# Mutating a helical minibinder against a DUF6924 protein from Nocardia niwae

The binder covers a surface of short helices and adjoining loops, mostly in the C-terminal part of a DUF6924 domain-containing protein from *Nocardia niwae*. This surface mixes hydrophobic side chains with amides, acidic groups and exposed backbone. The binder itself has 73 residues arranged in three helices.

Target sequence: MKRQRPPARFLIQVIPGERTGAEPEPPSSTIEEAAGPLLVRTSFEQPDEWARLLQALEGGSEHYQSITVIDNRAYTGFTADQIQARIGHDDEGRPASTLVLIADEWALASAEFPLLAVNNVPDDDDNPFRITLAAAGSFVVNLKLANTGFGQWGCGVDINGVYREEHY

Starting binder sequence: QLEEYLGYLSRMRNGMLDSARRRAARLEASGDPADQEFAAYIRRVLRKAAGTDAERHRRLVREYLEENARLNQ

Predicted structure:
């Protein structure tokens, strides 16, 4: 299988991963006020595991830079549907976030952090699936670029329903 | 260069599509109904991907040009 070698310069340049604040105040930690790809914590019984996940995001690939982390106990135990119901919409009625990654108890129980990926593109019903944190950076980038669809990644899950990093 | 970038993205996309095609074929050959259901899902995903190739190309070119314009400010 051919190894994937993105030009690092292009990936950084093509994904302006910063949410440039249009607002003078810091963004809220609520789903309603967030935009872009979301990572929502729904389990709070694993503080050490959550801290390790955050360290991996901060020390990892620049691909993670566009992910908005929602770390708020108000969302304890929320399902994908409950999270999607909270996503804000812009002035034209479009959802502020088209991708949700959920850090639930199952995800935090493994050092690979198999997050639940949920599609929120309107009129698009691709099935949710699990994706490891290591693979999530490339996943988010390729969706933002529209190089791949959400469902293409879900087709690659292993026997346990988890998409792991592939080298193309 | 734009061509190298598009080439890399095409290899990524096409590799995933090829892998999905092979998996659907294996699952369709299985006698397990759950495998048949997943294969049907994969086939729907593959049909959707084929219908977006021209749009995808245009979007990738636009993103590349916009990023270059931003960097040359």
């Amino acid at each position: 299988m051919k190894r994937q070698r993105p030009p690092a310069r292009f990936l950084i340049q093509v994904i302006p991963g910063e949410r440039t604040g249009a607002e003078p105040e810091p963004p809220s930690s609520t789903i309603e006020e967030a935009a872009g790809p979301l990572l929502v914590r729904t389990s709070f019984e694993q503080p050490d595991e959550w801290a390790r996940l955050l360290q991996a995001l901060e020390g990892g690939s620049e691909h993670y830079q566009s992910i908005t982390v929602i770390d708020n106990r108000a969302y304890t135990g929320f399902t994908a549907d409950q999270i999607q119901a909270r996503i804000g919409h812009d002035d034209e009625g479009r959802p502020a976030s088209t991708l949700v990654l959920i850090a639930d108890e199952w995800a935090l129980a493994s050092a690979e952090f198999p997050l639940l990926a949920v599609n929120n593109v309107p009129d698009d019903d691709d099935n949710p699936f699990r994706i490891t944190l290591a693979a999530a950076g490339s996943f988010v980038v390729n969706l933002k670029l529209a190089n791949t669809g959400f469902g293409q990644w879900g087709c690659g899950v292993d026997i346990n329903g988890v998409y792991r990093e592939e080298h193309y | 260069q734009l061509e190298e970038y598009l080439g890399y993205l095409s290899r990524m996309r096409n590799g995933m599509l090829d892998s999905a095609r092979r998996r659907a074929a294996r699952l369709e050959a299985s006698g397990d109904p759950a495998d048949q259901e997943f294969a049907a899902y994969i086939r729907r995903v593959l049909r959707k991907a084929a219908g977006t190739d021209a749009e995808r190309h245009r979007r990738l070119v636009r993103e590349y040009l916009e990023e270059n314009a931003r960097l040359n400010q």

All structures and binding effects described here are computed, and however credible they seem, none has been measured. Each trial mutates the incumbent, the best design so far, and is judged against it. Residues belong to the binder unless identified as the target's.

## Arginine 56 to leucine

This mutation in helix 3 leaves predicted affinity essentially unchanged, and the starting design remains the incumbent. Arg56 lies against target Ala146 and hydrogen bonds to target Asn147, whereas leucine makes no lasting contact and the binder shifts. The arginine's hydrogen bond therefore seems dispensable.

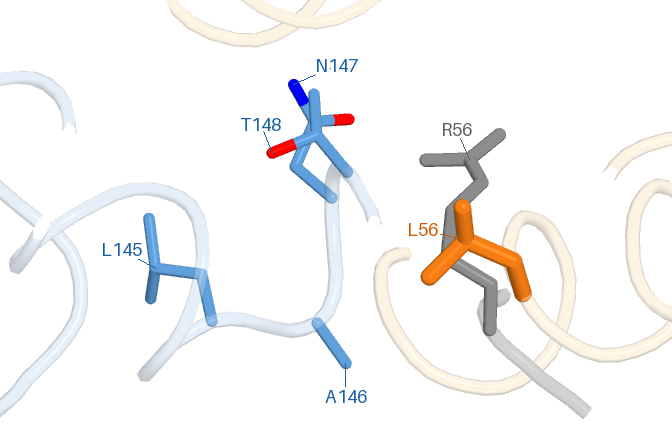
Arginine 56 to leucine beside target Ala146 and Asn147, with the old side chain in gray, the new one in orange and target residues in blue. These views use one predicted model apiece and draw its polar contacts as dashes; the description keeps to bonds found in a majority of the models.

## Glycine 15 to arginine

A large predicted gain follows this mutation in helix 1, making it the new incumbent. Glycine has no steady contact, while the long arginine side chain reaches target Tyr168. The binder also repositions: His57 now hydrogen bonds to the backbone of target Leu145, and Arg13 moves its bond from the backbone of target Asn147 to the side chain. Either the added packing or this rearrangement could underlie the gain.

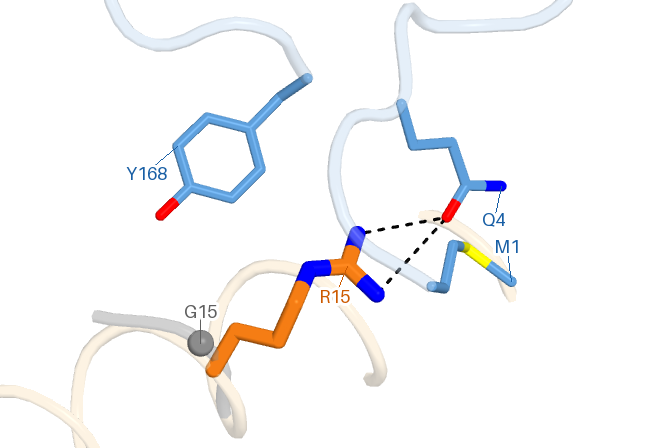
Glycine 15 to arginine, with target Met1, Gln4 and Tyr168.

## Arginine 44 to leucine, valine 45 to leucine and threonine 52 to isoleucine

Together these mutations are predicted to diminish binding, and they are discarded. In helix 2, position 44 stays off the target, while Leu45 keeps valine's contacts with target Gly151 and Cys155 but loses target Gln152. In the following loop, Ile52 gains packing on target Asn147. A poorer fit at 45 is one possible cause.

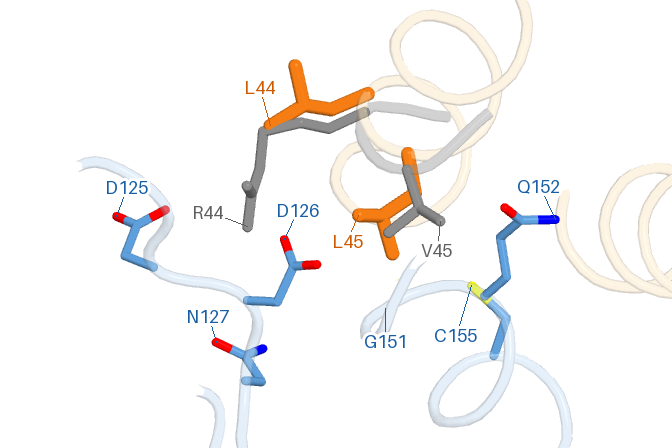
Arginine 44 to leucine and valine 45 to leucine, with target Gly151, Gln152 and Cys155.

## Asparagine 72 to glutamine

Predicted affinity holds level, and the incumbent stands. Neither amide makes steady contact with the target from the end of helix 3, so the extra methylene has little to act on.

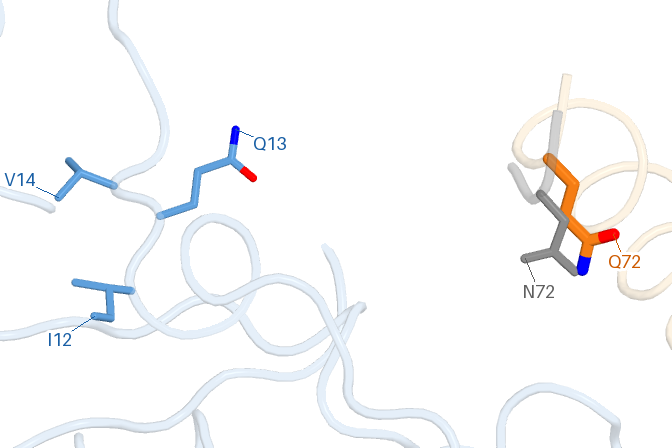
Asparagine 72 to glutamine, with target Ile12, Gln13 and Val14.

## Arginine 15 to asparagine, arginine 23 to lysine and alanine 49 to valine

The combination brings a predicted loss and is dropped. The shorter Asn15 no longer reaches target Tyr168. Also in helix 1, Lys23 preserves arginine's hydrogen bonds to the backbone of target Cys155 and Val157, while Val49 in helix 2 adds packing on target Gln152. The binder shifts and His57 loses its bond to target Leu145, undoing part of the earlier rearrangement, which may explain the loss.

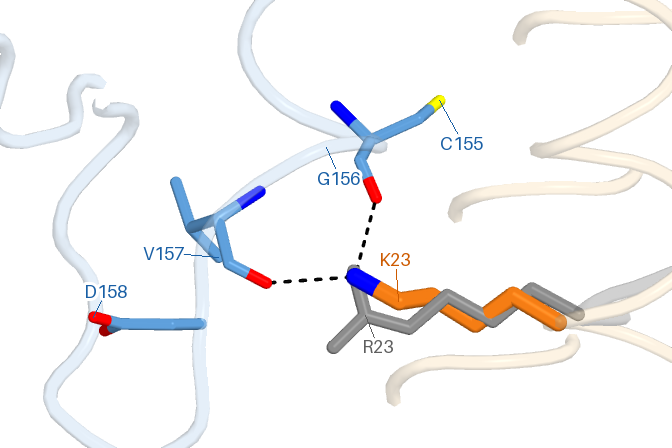
Arginine 23 to lysine, with target Cys155, Gly156, Val157 and Asp158.

## Methionine 12 to phenylalanine, arginine 15 to glycine and threonine 52 to phenylalanine

Predicted affinity rises, and this design becomes the incumbent. In helix 1, Phe12 meets the same target residues as methionine, Asn142, Trp153 and Tyr168, but offers a rigid ring that may suit their aromatic character. Phe52 rests on target Asn147, where threonine only grazed target Ala146, and Met16 gains contact with target Tyr163. Gly15 gives up most contact with target Tyr168, so arginine is not essential alongside the phenylalanines. Their separate contributions are unresolved.

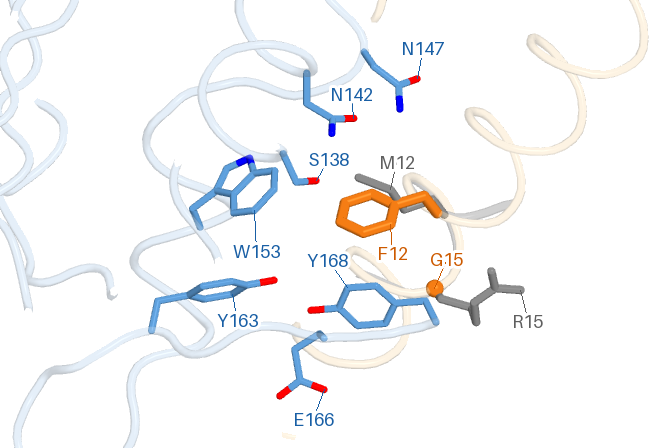
Methionine 12 to phenylalanine and arginine 15 to glycine, with target Asn142, Trp153, Tyr163 and Tyr168.

## Alanine 20 to isoleucine

No appreciable change in binding is predicted, so alanine stays. From helix 1, isoleucine packs against target Gln152 and Cys155, the latter only brushed by alanine. However, Met16 loses target Tyr163 and Ala49 loses target Gln152, suggesting that the added bulk merely trades contacts.

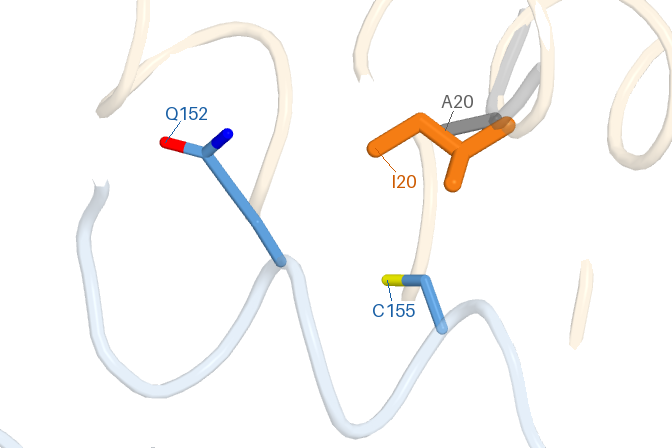
Alanine 20 to isoleucine near target Gln152 and Cys155, with the old binder laid onto the new pose.

## Leucine 9 to valine, phenylalanine 52 to lysine and asparagine 68 to histidine

Predicted affinity falls sharply, and the incumbent is retained. Val9 in helix 1 keeps leucine's packing and backbone hydrogen bond with target Asn147, and position 68 in helix 3 remains out of contact. Lys52, however, leaves target Asn147, and in the shifted complex His57 loses its bonds to that residue and target Leu145. Disruption around this target loop is a likely cause.

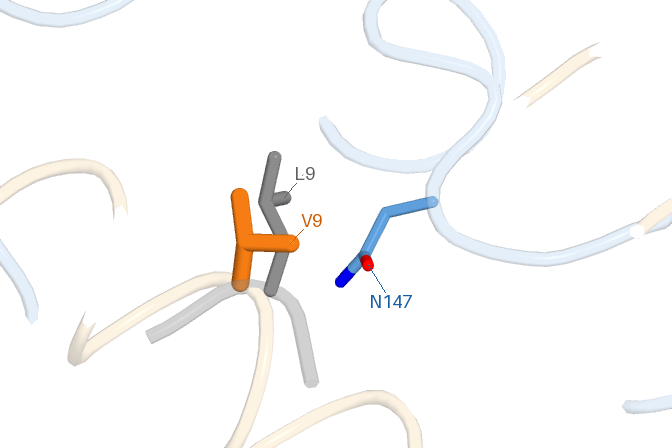
Leucine 9 to valine near target Asn147, with the old binder superposed on the new pose.

## Leucine 9 to proline, leucine 17 to tyrosine and phenylalanine 52 to tyrosine

This set is predicted to diminish binding and is not kept. Tyr52 preserves the ring contact with target Asn147, while Tyr17 in helix 1 loses leucine's slight touch on target Gln152. Pro9 retains the backbone bond to target Asn147 but not the packing, and His57's bond to that residue disappears as the binder moves. Proline lacks an amide hydrogen and may distort helix 1.

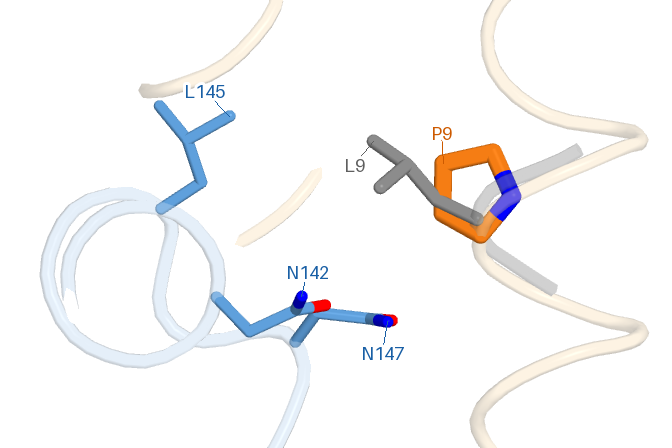
Leucine 9 to proline, with target Asn142, Leu145 and Asn147.

## Histidine 57 to phenylalanine

The prediction for this helix 3 mutation is neutral, and histidine is kept. Phenylalanine still lies against target Asn147 but cannot reproduce histidine's hydrogen bonds to it or to target Leu145. Ring packing apparently suffices, which cautions against blaming the earlier losses on those bonds alone.

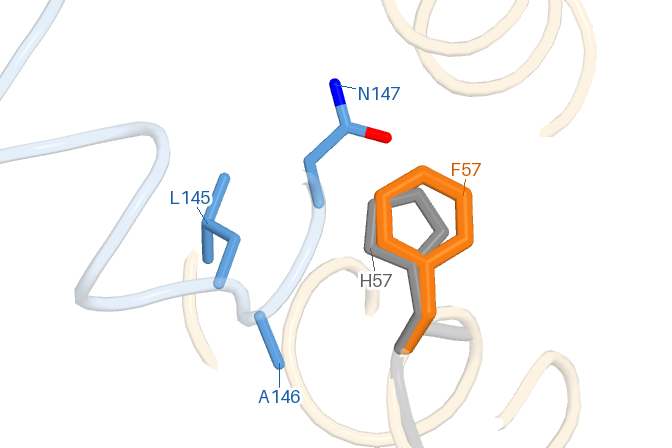
Histidine 57 to phenylalanine near target Leu145, Ala146 and Asn147, with the old binder laid onto the new pose.

## Leucine 60 to alanine

Shortening this helix 3 residue has little effect on predicted affinity, and the incumbent stays. Alanine still touches target Leu145, while Arg56 and His57 gain contact with target Ala146, perhaps compensating for the lost bulk.

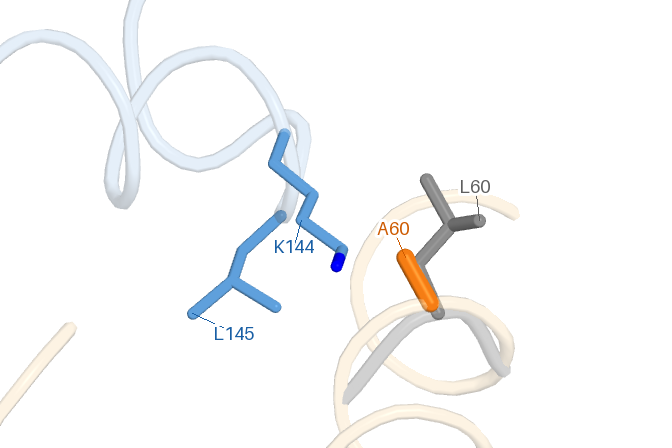
Leucine 60 to alanine near target Lys144 and Leu145, with the old binder superposed on the new pose.

## Valine 45 to isoleucine, phenylalanine 52 to methionine and valine 61 to alanine

The result is a large predicted loss, and none of these mutations is carried forward. Ile45 keeps valine's partners, but Met52 lets go of target Asn147, and Ala61 in helix 3 no longer reaches target Leu145. The binder shifts, and His57's hydrogen bonds to both are lost. Removing packing from both ends of this short target segment may be responsible.

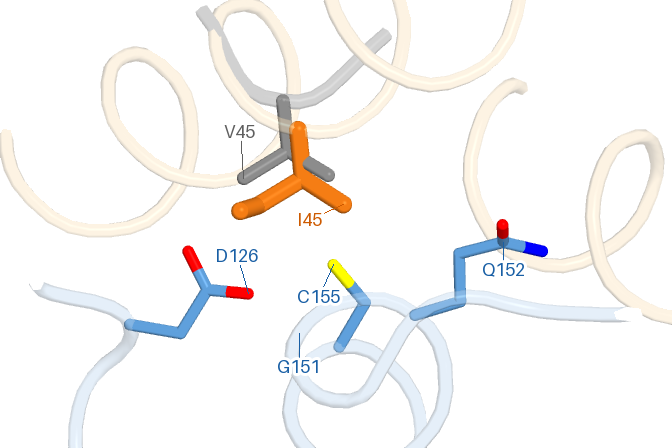
Valine 45 to isoleucine near target Gly151, Gln152 and Cys155, with the old binder laid onto the new pose.

## Leucine 9 to methionine, arginine 11 to phenylalanine and lysine 48 to arginine

Predicted affinity falls, leaving the incumbent in place. In helix 1, Met9 adds contact with target Leu145, and Phe11 packs on target Tyr168, which arginine only skimmed. In helix 2, Lys48's salt bridges to target Asp124 and Asp126 give way to Arg48's with target Asp125 and Asp126. Met16 loses target Tyr163 and His57 its bond to target Asn147, but the contacts do not clearly explain the loss.

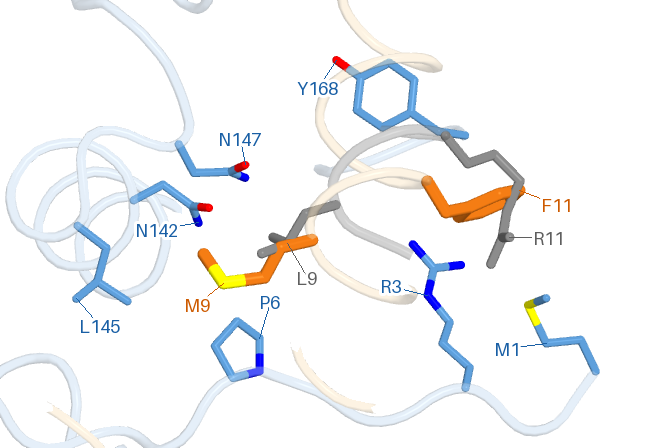
Leucine 9 to methionine and arginine 11 to phenylalanine, with target Leu145, Asn147 and Tyr168.

## Tyrosine 8 to leucine, arginine 13 to serine and lysine 48 to proline

These mutations are predicted to diminish binding greatly and are rejected. Position 8 in helix 1 has no stable contact before or after. Ser13 is too short to maintain arginine's packing and hydrogen bond with target Asn147, while Pro48 abolishes the salt bridges and may kink helix 2. The binder moves, and Phe52 also leaves target Asn147. Losing polar anchors on separate helices plausibly accounts for the severity.

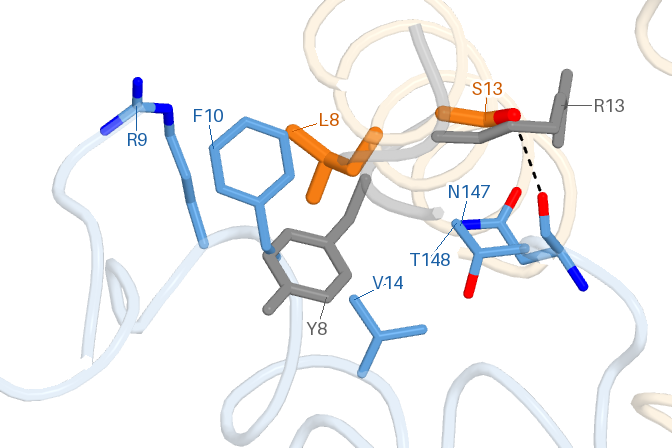
Tyrosine 8 to leucine and arginine 13 to serine near target Phe10, Asn147 and Thr148, with the old binder superposed on the new pose.

## Leucine 9 to proline, phenylalanine 12 to methionine and phenylalanine 38 to tryptophan

A predicted loss results, and the incumbent is unchanged. Pro9 again gives up packing on target Asn147. Met12 keeps phenylalanine's partners, and Trp38 in helix 2 still meets target Cys155, but the binder shifts and Met16 loses target Tyr163. That contact appeared when Phe12 was introduced, hinting that the ring helps seat helix 1, although proline confounds the comparison.

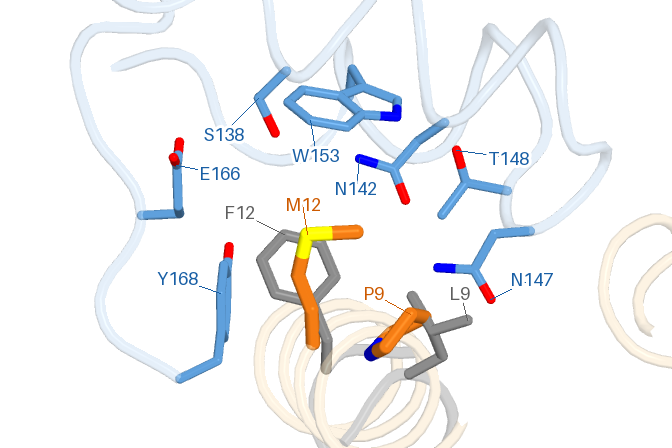
Leucine 9 to proline and phenylalanine 12 to methionine, with target Asn142, Asn147, Trp153 and Tyr168.

## The best design and what the target favors

The best design comes from the sixth trial and shows a large predicted gain over the start, with a confidently modelled interface. Because position 15 returns to glycine, it differs only by methionine 12 to phenylalanine and threonine 52 to phenylalanine.

Final binder sequence: QLEEYLGYLSRFRNGMLDSARRRAARLEASGDPADQEFAAYIRRVLRKAAGFDAERHRRLVREYLEENARLNQ

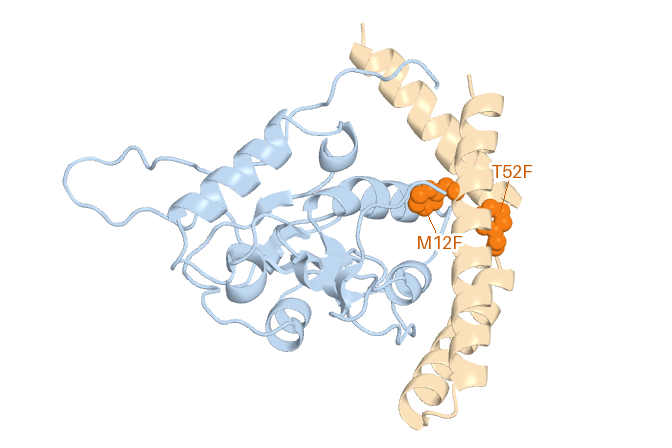
The final complex, with the target in pale blue, the binder in pale orange and side chains that differ from the start as orange spheres.

The predictions favor close packing around target Asn147, supplied by Leu9, Arg13, Phe52 and a ring at 57, with Val61 covering target Leu145. They also favor phenylalanine at 12 beside Met16, against target Trp153 and Tyr168. The hydrophobic Phe38, Ile42 and Val45 cover target Cys155, while positive side chains at 23 and 48 meet the target's exposed backbone and its Asp124 and Asp126, respectively.

Positions 20, 56, 57, 60 and 72 tolerate the mutations tried without a predicted gain. The predictions argue against proline at 9 or 48, a short residue at 13 or 61, lysine or methionine at 52, and enlarging Val45. Each of these warnings comes from combined mutations, so none is established individually.